A tryptophan lay at the heart of this site, on a strand whose backbone was open to hydrogen bonds from a partner. It belonged to our target, a peptidase C1A papain C-terminal domain-containing protein from Blepharisma stoltei, and the partner was a nanobody. Every structure and binding effect here came from computation rather than measurement.

The target: MRYYKAASFYTLSKPASIQAEVLQNGPIEVSFQVYQDFYAYKSGVYKHTTGKLVSRHSAKIIGWGAQGETNYWIVANSWGDTWGMNGYFWIAFGDYGINNTGVAGLPAV

The starting nanobody: QVQLQESGGGLVQAGSSLRLACAATGSTSNINLMGWYRQAPGKQRGMVAIIFSSGGTLYADSVKGRFTISRDNAKNTVYLQMNSLKPEDTATYYCHAVSSRNPSSYNDLRFYWGQGTQVTVSS

Folding the sequences together gives this model.
């Protein structure tokens, strides 16, 4: 499936909207702010504690979960399967810009 | 195409055990992970446990030490052993799989859900 949904975009800012999209159409590309300590991420829900902002990075949300009162996305990274949790990471809803995909909806006119 | 079929749900007393199974059929050679999510009435669907093709596992904090995920690679089947069940474990449990034909490509990720199996834990 090389090209299937490229012509249809919309902004996904509400967690329920992102969850519905993932359940219906599969993994969704998101971008977020990357800090230096993210490169050393190993496990758990990522929180920035040290280092400077480096860049924005794209990754794909594949699912979600909860840890205590924190809802988090399960996200596939592209840095190989020895980084993080077998190439995946967790990040709380809304942290570091991740709920904002920057996608405009298809104009009605 | 991957199809997922859950089994092993039911009604049990608190403190009991259940074992869920999820069989994957179809184009299963490129599955990167399988796992279990659950959804209680009025709540969002959330991760319970994930097992990667490499054998690594992830668990929700609420089930650590009580639930164990495992995989039979020859059968493409994932199991969830649920011990010391509590009423708050009552939910529909969904099998989940992610596959890719190219692990380095986001455009090749495929996402699959089963139809769910009910687990009810009474006090």
């Amino acid at each position: 499936m090389r090209y299937y949904k490229a012509a249809s975009f919309y902004t996904l800012s509400k967690p329920a909207s992102i969850q519905a999209e993932v359940l219906q159409n599969g993994p969704i590309e998101v971008s977020f702010q990357v800090y230096q300590d993210f490169y050393a991420y190993k496990s758990g829900v990522y929180k920035h504690t040290t280092g400077k902002l480096v860049s924005r990075h794209s990754a794909k949300i594949i699912g979600w979960g909860a840890q205590g009162e924190t809802n988090y996305w399960i996200v596939a990274n592209s840095w190989g399967d020895t980084w993080g949790m077998n190439g995946y990471f967790w990040i709380a809803f809304g942290d570091y810009g991740i709920n904002n995909t920057g996608v405009a909806g298809l104009p009605a006119v | 195409q991957v199809q997922l079929q859950e089994s092993g749900g039911g009604l049990v007393q608190a403190g009991s055990s259940l074992r869920l199974a999820c069989a994957a059929t179809g184009s299963t050679s490129n599955i990167n992970l399988m796992g279990w999510y659950r959804q209680a009435p009025g709540k969002q669907r959330g991760m319970v446990a994930i097992i990667f093709s490499s054998g690594g596992t992830l668990y929700a904090d609420s089930v650590k030490g009580r639930f164990t995920i495992s995989r039979d690679n020859a059968k493409n089947t994932v199991y969830l052993q649920m011990n010391s069940l509590k009423p708050e474990d009552t939910a529909t449990y969904y099998c989940h799989a992610v596959s890719s034909r190219n692990p380095s490509s986001y455009n090749d990720l495929r996402f699959y859900w089963g139809q769910g199996t009910q687990v009810t834990v009474s006090s």

Numbering ran sequentially along each chain. The binder's framework residues Arg45 and Met47 hydrogen-bonded with that tryptophan, Trp64, while its CDR loops reached the surface on either side. Substitutions were always in the binder, each variant being compared with the best design so far, the parent sequence.

## Variant 1

We began with phenylalanine in place of Leu33 and tyrosine in place of Phe111. In CDR1, Leu33 had rested against target Tyr88; in CDR3, Phe111 had covered target Val22, Gly26 and Pro27. This variant was predicted to be a far weaker binder, with no reliable pose. Both side chains had grown, so crowding was plausible, though neither could be singled out.

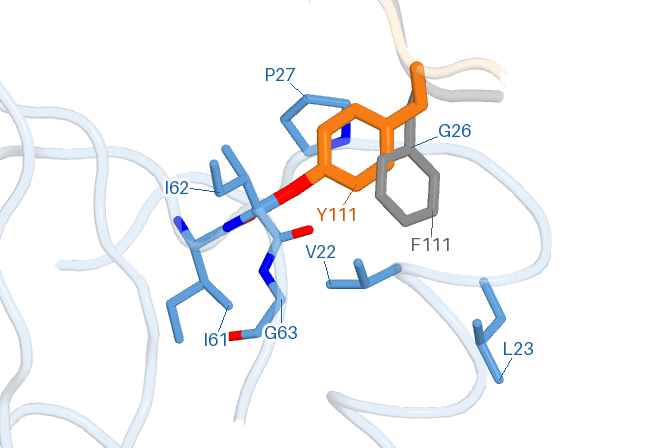
Tyrosine in place of Phe111 near target Val22, Gly26 and Pro27, with the old side chain gray, the new one orange and target residues blue. Only one of the repeated predictions is pictured each time, with dashes for its possible hydrogen bonds; only those that persist from model to model count as bonds in the text.

## Variant 2

Next, in CDR2, came tyrosine in place of Ser54 and phenylalanine in place of Tyr59. The serine had hydrogen-bonded to target Asn86, and Tyr59 had grazed target Trp90. The pair seemed to hurt predicted binding badly. The complex was too uncertain to read, though a large ring may have been a poor replacement for a short polar contact.

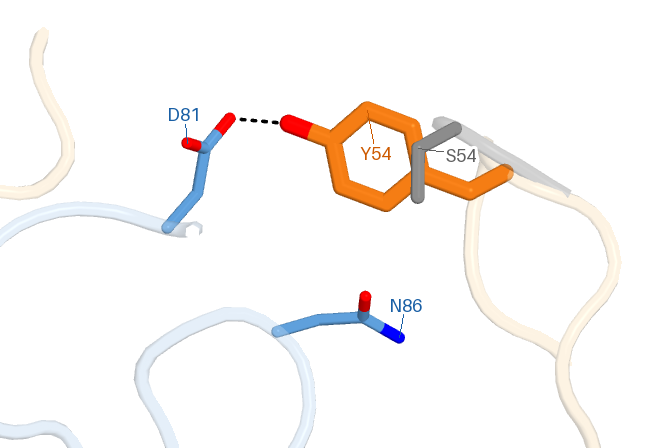
Tyrosine in place of Ser54, with target Asp81 and Asn86.

## Variant 3

Here we had valine in place of Ile50, which had lain against target Ile74, and aspartate in place of Asn107, a CDR3 residue that only brushed target Lys60. The computed outcome was a steep decline, without a dependable binding geometry. Shortening the CDR2 isoleucine may have loosened a hydrophobic contact.

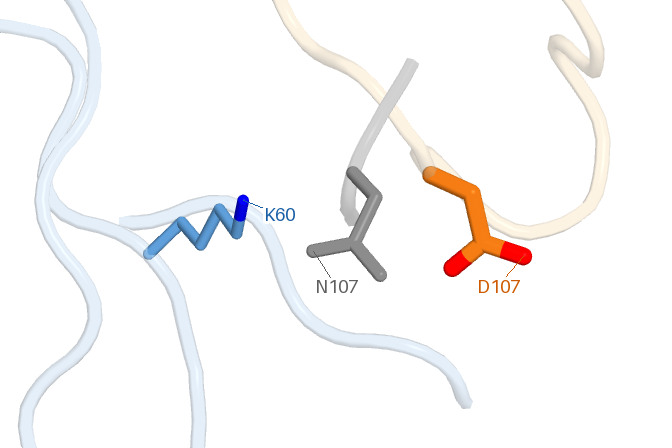
Aspartate in place of Asn107 near target Lys60, with the variant laid onto the earlier design's pose.

## Variant 4

The same asparagine changed again, with tryptophan in place of Asn107, joined by leucine in place of Ser54, the partner of target Asn86. Predicted binding dropped sharply, and no convincing pose emerged. Leucine's side chain could not hydrogen-bond and tryptophan demanded much more room; either might have mattered.

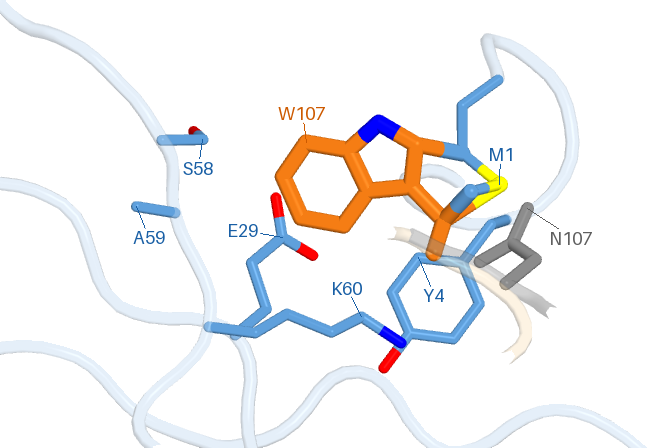
Tryptophan in place of Asn107, with target Tyr4, Glu29 and Lys60.

## Variant 5

This variant had two CDR3 substitutions: glutamate in place of Ser104, which had no lasting target contact, and leucine in place of Phe111, over target Val22, Gly26 and Pro27. It was the stronger binder in the prediction, and became the parent sequence.

Leu111 kept Gly26 and Pro27 and traded Val22 for target Ile62, while binder Leu109 slipped off target Pro27 and Lys60. Glu104 made no steady contact. A branched aliphatic side chain perhaps fitted this nonpolar patch better than a ring, though the substitutions were never separated.

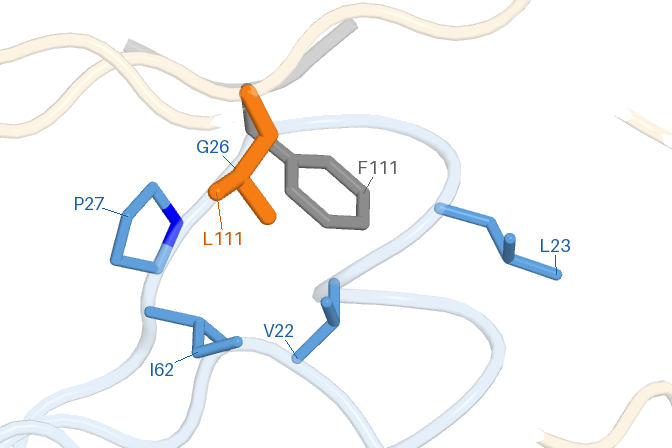
Leucine in place of Phe111 among target Val22, Gly26, Pro27 and Ile62.

## Variant 6

Back in CDR2 came histidine in place of Ser54, beside target Asn86, and leucine in place of Tyr59, at the fringe of target Trp90. These seemed to hurt modelled binding. His54 still hydrogen-bonded to Asn86 and also leaned on it, while Leu59 lost touch with the target. The contacts did little to explain the decline.

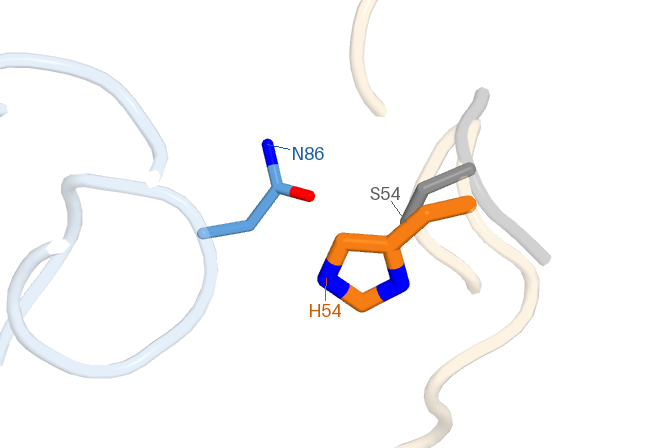
Histidine in place of Ser54, beside target Asn86.

## Variant 7

The binder then took aspartate in place of Asn32, a CDR1 residue skimming target Tyr88, and aspartate in place of Ser54, bonded to target Asn86. The predicted outcome was a decline. Yet Asp32 gained a hydrogen bond to Tyr88 and Asp54 kept the one to Asn86, although binder Met47 left target Trp90. Drawing charged groups out of water may have cost more than those bonds repaid.

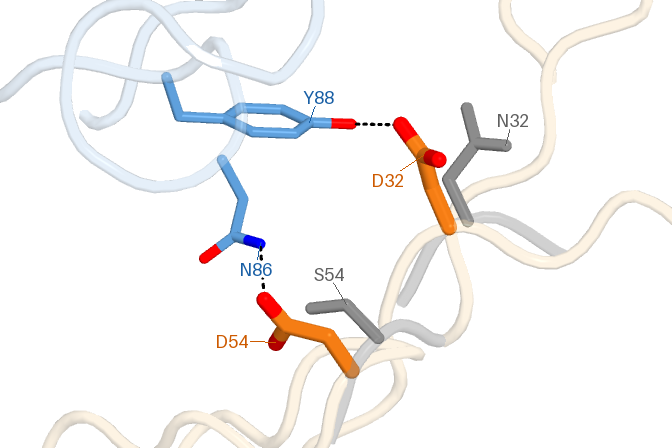
Aspartate in place of both Asn32 and Ser54, with target Asn86 and Tyr88.

## Variant 8

Now came glutamine in place of Asn32, at the edge of target Tyr88, and leucine in place of Phe52, whose CDR2 ring had rested on target Asn86 and Tyr88. Computed binding dropped.

Gln32 settled against Tyr88, but Leu52 touched only target Met85. Binder Met47 also lost its backbone pairing with target Trp64 and its contacts with Ile74 and Trp90, suggesting that the ring had helped seat the framework.

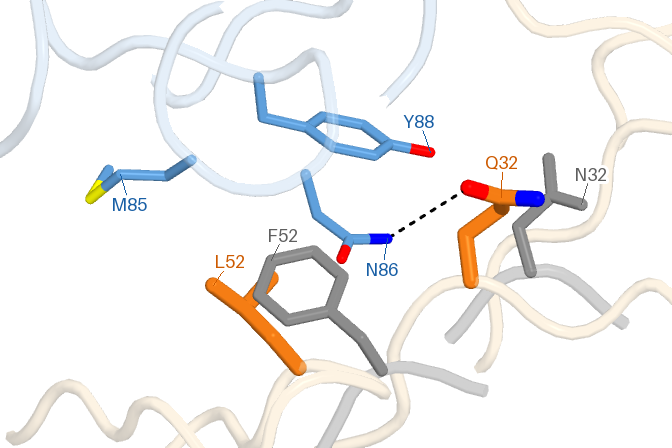
Leucine in place of Phe52 and glutamine in place of Asn32, with target Met85, Asn86 and Tyr88.

## Variant 9

This one carried leucine in place of Ser54, the partner of target Asn86, and proline in place of Leu111, which had covered target Gly26, Pro27 and Ile62. It was predicted to be much the weaker binder and had no trustworthy pose. Proline, with its short reach and constrained backbone, may have disturbed CDR3, but Leu54 had also appeared in an earlier large loss.

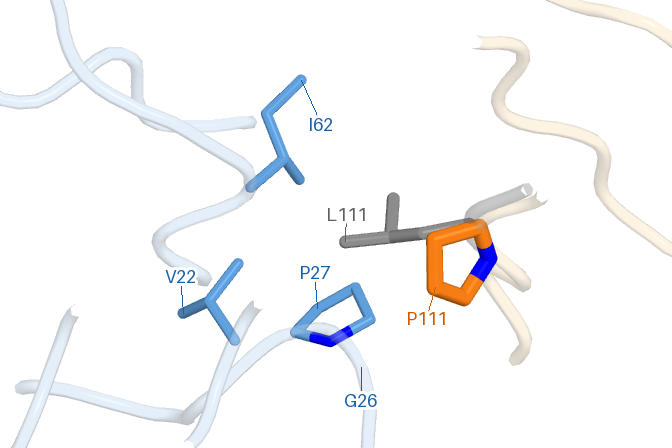
Proline in place of Leu111, with target Val22, Gly26, Pro27 and Ile62.

## Variant 10

Next were lysine in place of Leu58, which had lain in CDR2 against target Met85 and Trp90, and aspartate in place of Asn107, just reaching target Lys60. They seemed to help predicted binding, and both entered the parent sequence.

Lys58 kept both contacts, presumably through its hydrocarbon stem, leaving the charge to the solvent. Asp107 had no steady partner. Binder Asn32 gained a hydrogen bond to target Tyr88, binder Asp61 gained one to the backbone of target Gly68, and binder Phe52 reached Met85, while binder Met47 left Trp90. With Asp107 tolerated here, Val50 became the likelier cause of variant 3's loss.

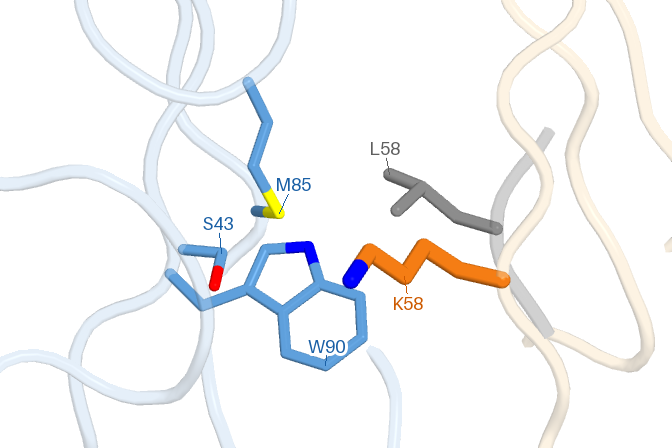
Lysine in place of Leu58, with target Ser43, Met85 and Trp90.

## Variant 11

The binder received phenylalanine in place of Leu33, against target Tyr88, and glutamate in place of Leu109, which by then spanned target Pro27, Lys60, Ile62 and Ala76. The modelled outcome was a decline.

Phe33 added Ile62 to its contacts. Glu109 kept Ala76 and hydrogen-bonded to Tyr88 but left the rest, and binder Tyr106 lost its backbone bond to Lys60. A carboxylate probably suited this largely nonpolar surface poorly.

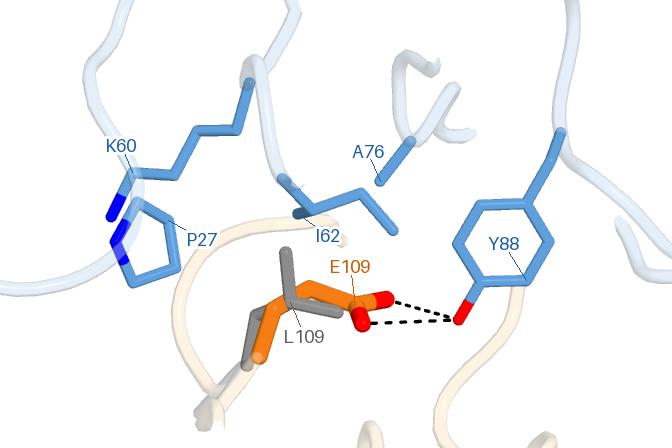
Glutamate in place of Leu109, with target Pro27, Lys60, Ile62, Ala76 and Tyr88.

## Variant 12

Then came valine in place of Asn32, now hydrogen-bonded to target Tyr88, and lysine in place of Phe52, spread over target Met85, Asn86 and Tyr88. Predicted binding fell a long way, leaving the pose uncertain. Giving up a polar partner and an aromatic face together may have undone the hold on Tyr88.

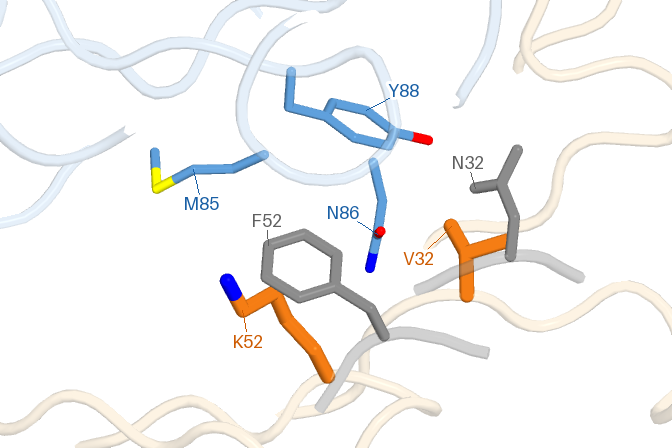
Lysine in place of Phe52 and valine in place of Asn32, with target Met85, Asn86 and Tyr88.

## Variant 13

This variant had glycine in place of Leu33 and arginine in place of Phe52, both old residues having pressed against target Tyr88. It was computed to be a far weaker binder and could not be placed with confidence. Every replacement of Phe52 had accompanied a loss, suggesting a need for its ring, although none came alone.

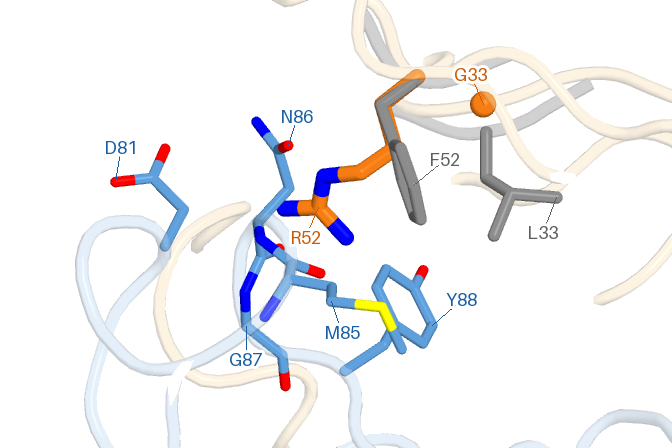
Arginine in place of Phe52 and glycine in place of Leu33 near target Met85, Asn86 and Tyr88, with the variant laid onto the earlier design's pose.

## Variant 14

Here were alanine in place of Ser54, the partner of target Asn86, and proline in place of Leu111, over target Gly26, Pro27 and Ile62. They seemed to hurt predicted binding severely, and no credible complex formed. Proline was again suspect, but the serine's hydroxyl had again gone with it.

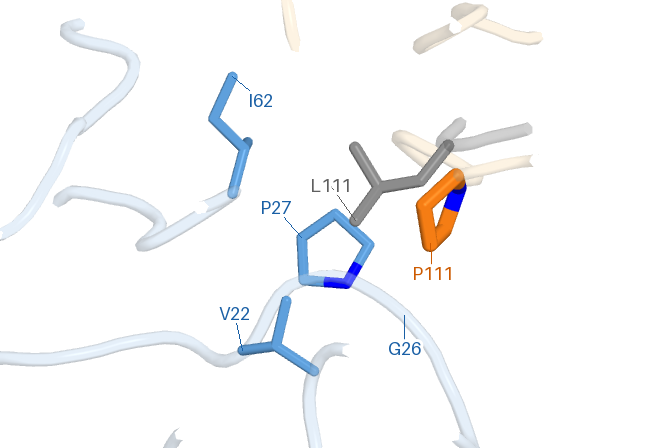
Proline in place of Leu111, near target Gly26, Pro27 and Ile62.

## Variant 15

Two side chains were trimmed, with glycine in place of Ser54, bonded to target Asn86, and alanine in place of Leu109, across target Pro27, Lys60, Ile62 and Ala76. The computed outcome was a decline.

Gly54 scarcely reached Asn86, and Ala109 only grazed Pro27. Binder Tyr106 lost its backbone bond to Lys60 and binder Leu111 left Ile62, so Leu109 had probably been bracing its neighbors.

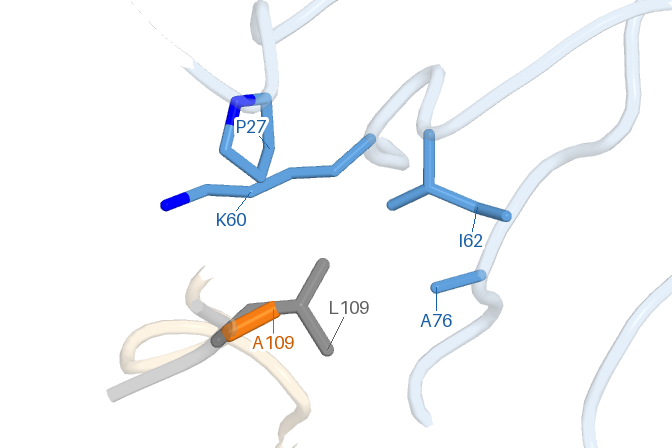
Alanine in place of Leu109, with target Pro27, Lys60, Ile62 and Ala76.

## Variant 16

Within CDR3 came proline in place of Arg101, which had no steady target contact, and isoleucine in place of Tyr106. The tyrosine had hydrogen-bonded to target Glu29, touched Ser78 and Lys60, and bonded to Lys60 through its backbone. Predicted binding rose, and this became the parent sequence.

Ile106 kept the backbone bond and nestled against target Glu29, Ala59 and Lys60, so the hydroxyl appeared dispensable. Binder Ser54 gained a backbone bond to target Asn86, while binder Leu109 left target Ile62. Pro101 made no lasting contact but may have stiffened the loop; the credit could not be divided.

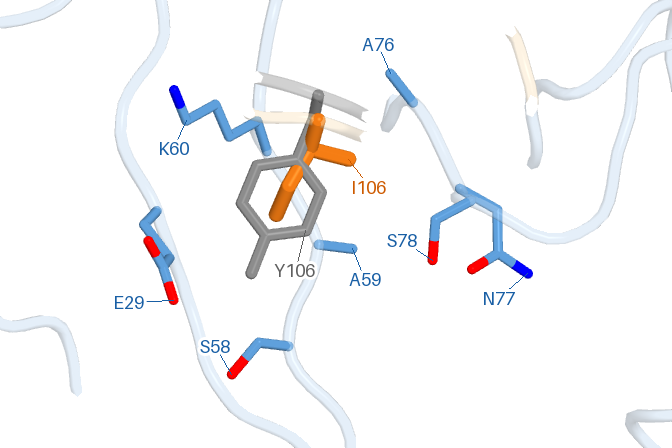
Isoleucine in place of Tyr106, with target Glu29, Ala59, Lys60 and Ser78.

## Variant 17

This variant carried asparagine in place of Ser54, bonded to target Asn86, and tyrosine in place of Pro103, a CDR3 residue lying on target Gly80 and Asp81 and pairing backbones with Gly80. It was predicted to be neither stronger nor weaker, so the parent sequence stayed.

Tyr103 preserved the proline's contacts. Asn54 lost the side-chain bond but kept the backbone one, and binder Ser53 added its own to Asn86. Reliance on backbone atoms probably explained the tolerance.

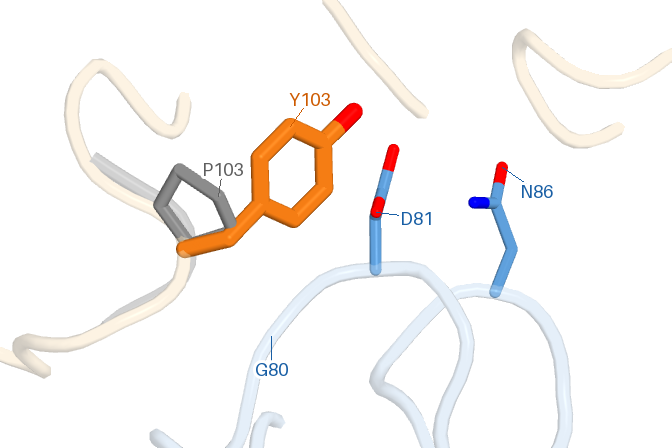
Tyrosine in place of Pro103, with target Gly80, Asp81 and Asn86.

## What the predictions favored

The best design was variant 16, with a confidently modelled interface and predicted binding far better than at the start. It carried binder Lys58, Pro101, Glu104, Ile106, Asp107 and Leu111.

The final sequence: QVQLQESGGGLVQAGSSLRLACAATGSTSNINLMGWYRQAPGKQRGMVAIIFSSGGTKYADSVKGRFTISRDNAKNTVYLQMNSLKPEDTATYYCHAVSSPNPESIDDLRLYWGQGTQVTVSS

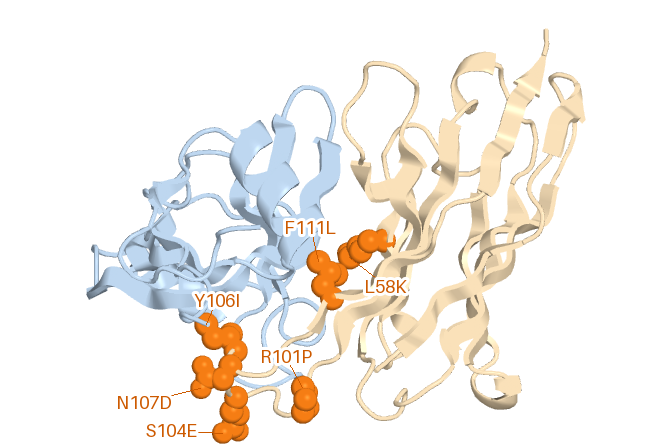
The whole final complex, with the target pale blue, the binder pale orange and side chains that differ from the start as orange spheres.

The modelled interface rested on the framework, with binder Arg45, Met47 and Tyr37 bonding to target Trp64, and binder Trp113 against target Leu23. Around target Met85, Asn86 and Tyr88, the predictions favored a binder with an aromatic Phe52, a nonpolar Leu33, and neutral polar residues at 32 and 54, the latter serine or asparagine. A long side chain at binder position 58 suited target Met85 and Trp90.

In CDR3 they favored aliphatic side chains: Ile106 with its backbone bonded to target Lys60, Leu109 against target Lys60 and Ala76, and Leu111 over target Gly26, Pro27 and Ile62. As far as paired substitutions could tell, the things to avoid in the binder were shortening Ile50, replacing Phe52, a bulky or nonpolar residue at 54, a charged or tiny one at 109, and proline or tyrosine at 111.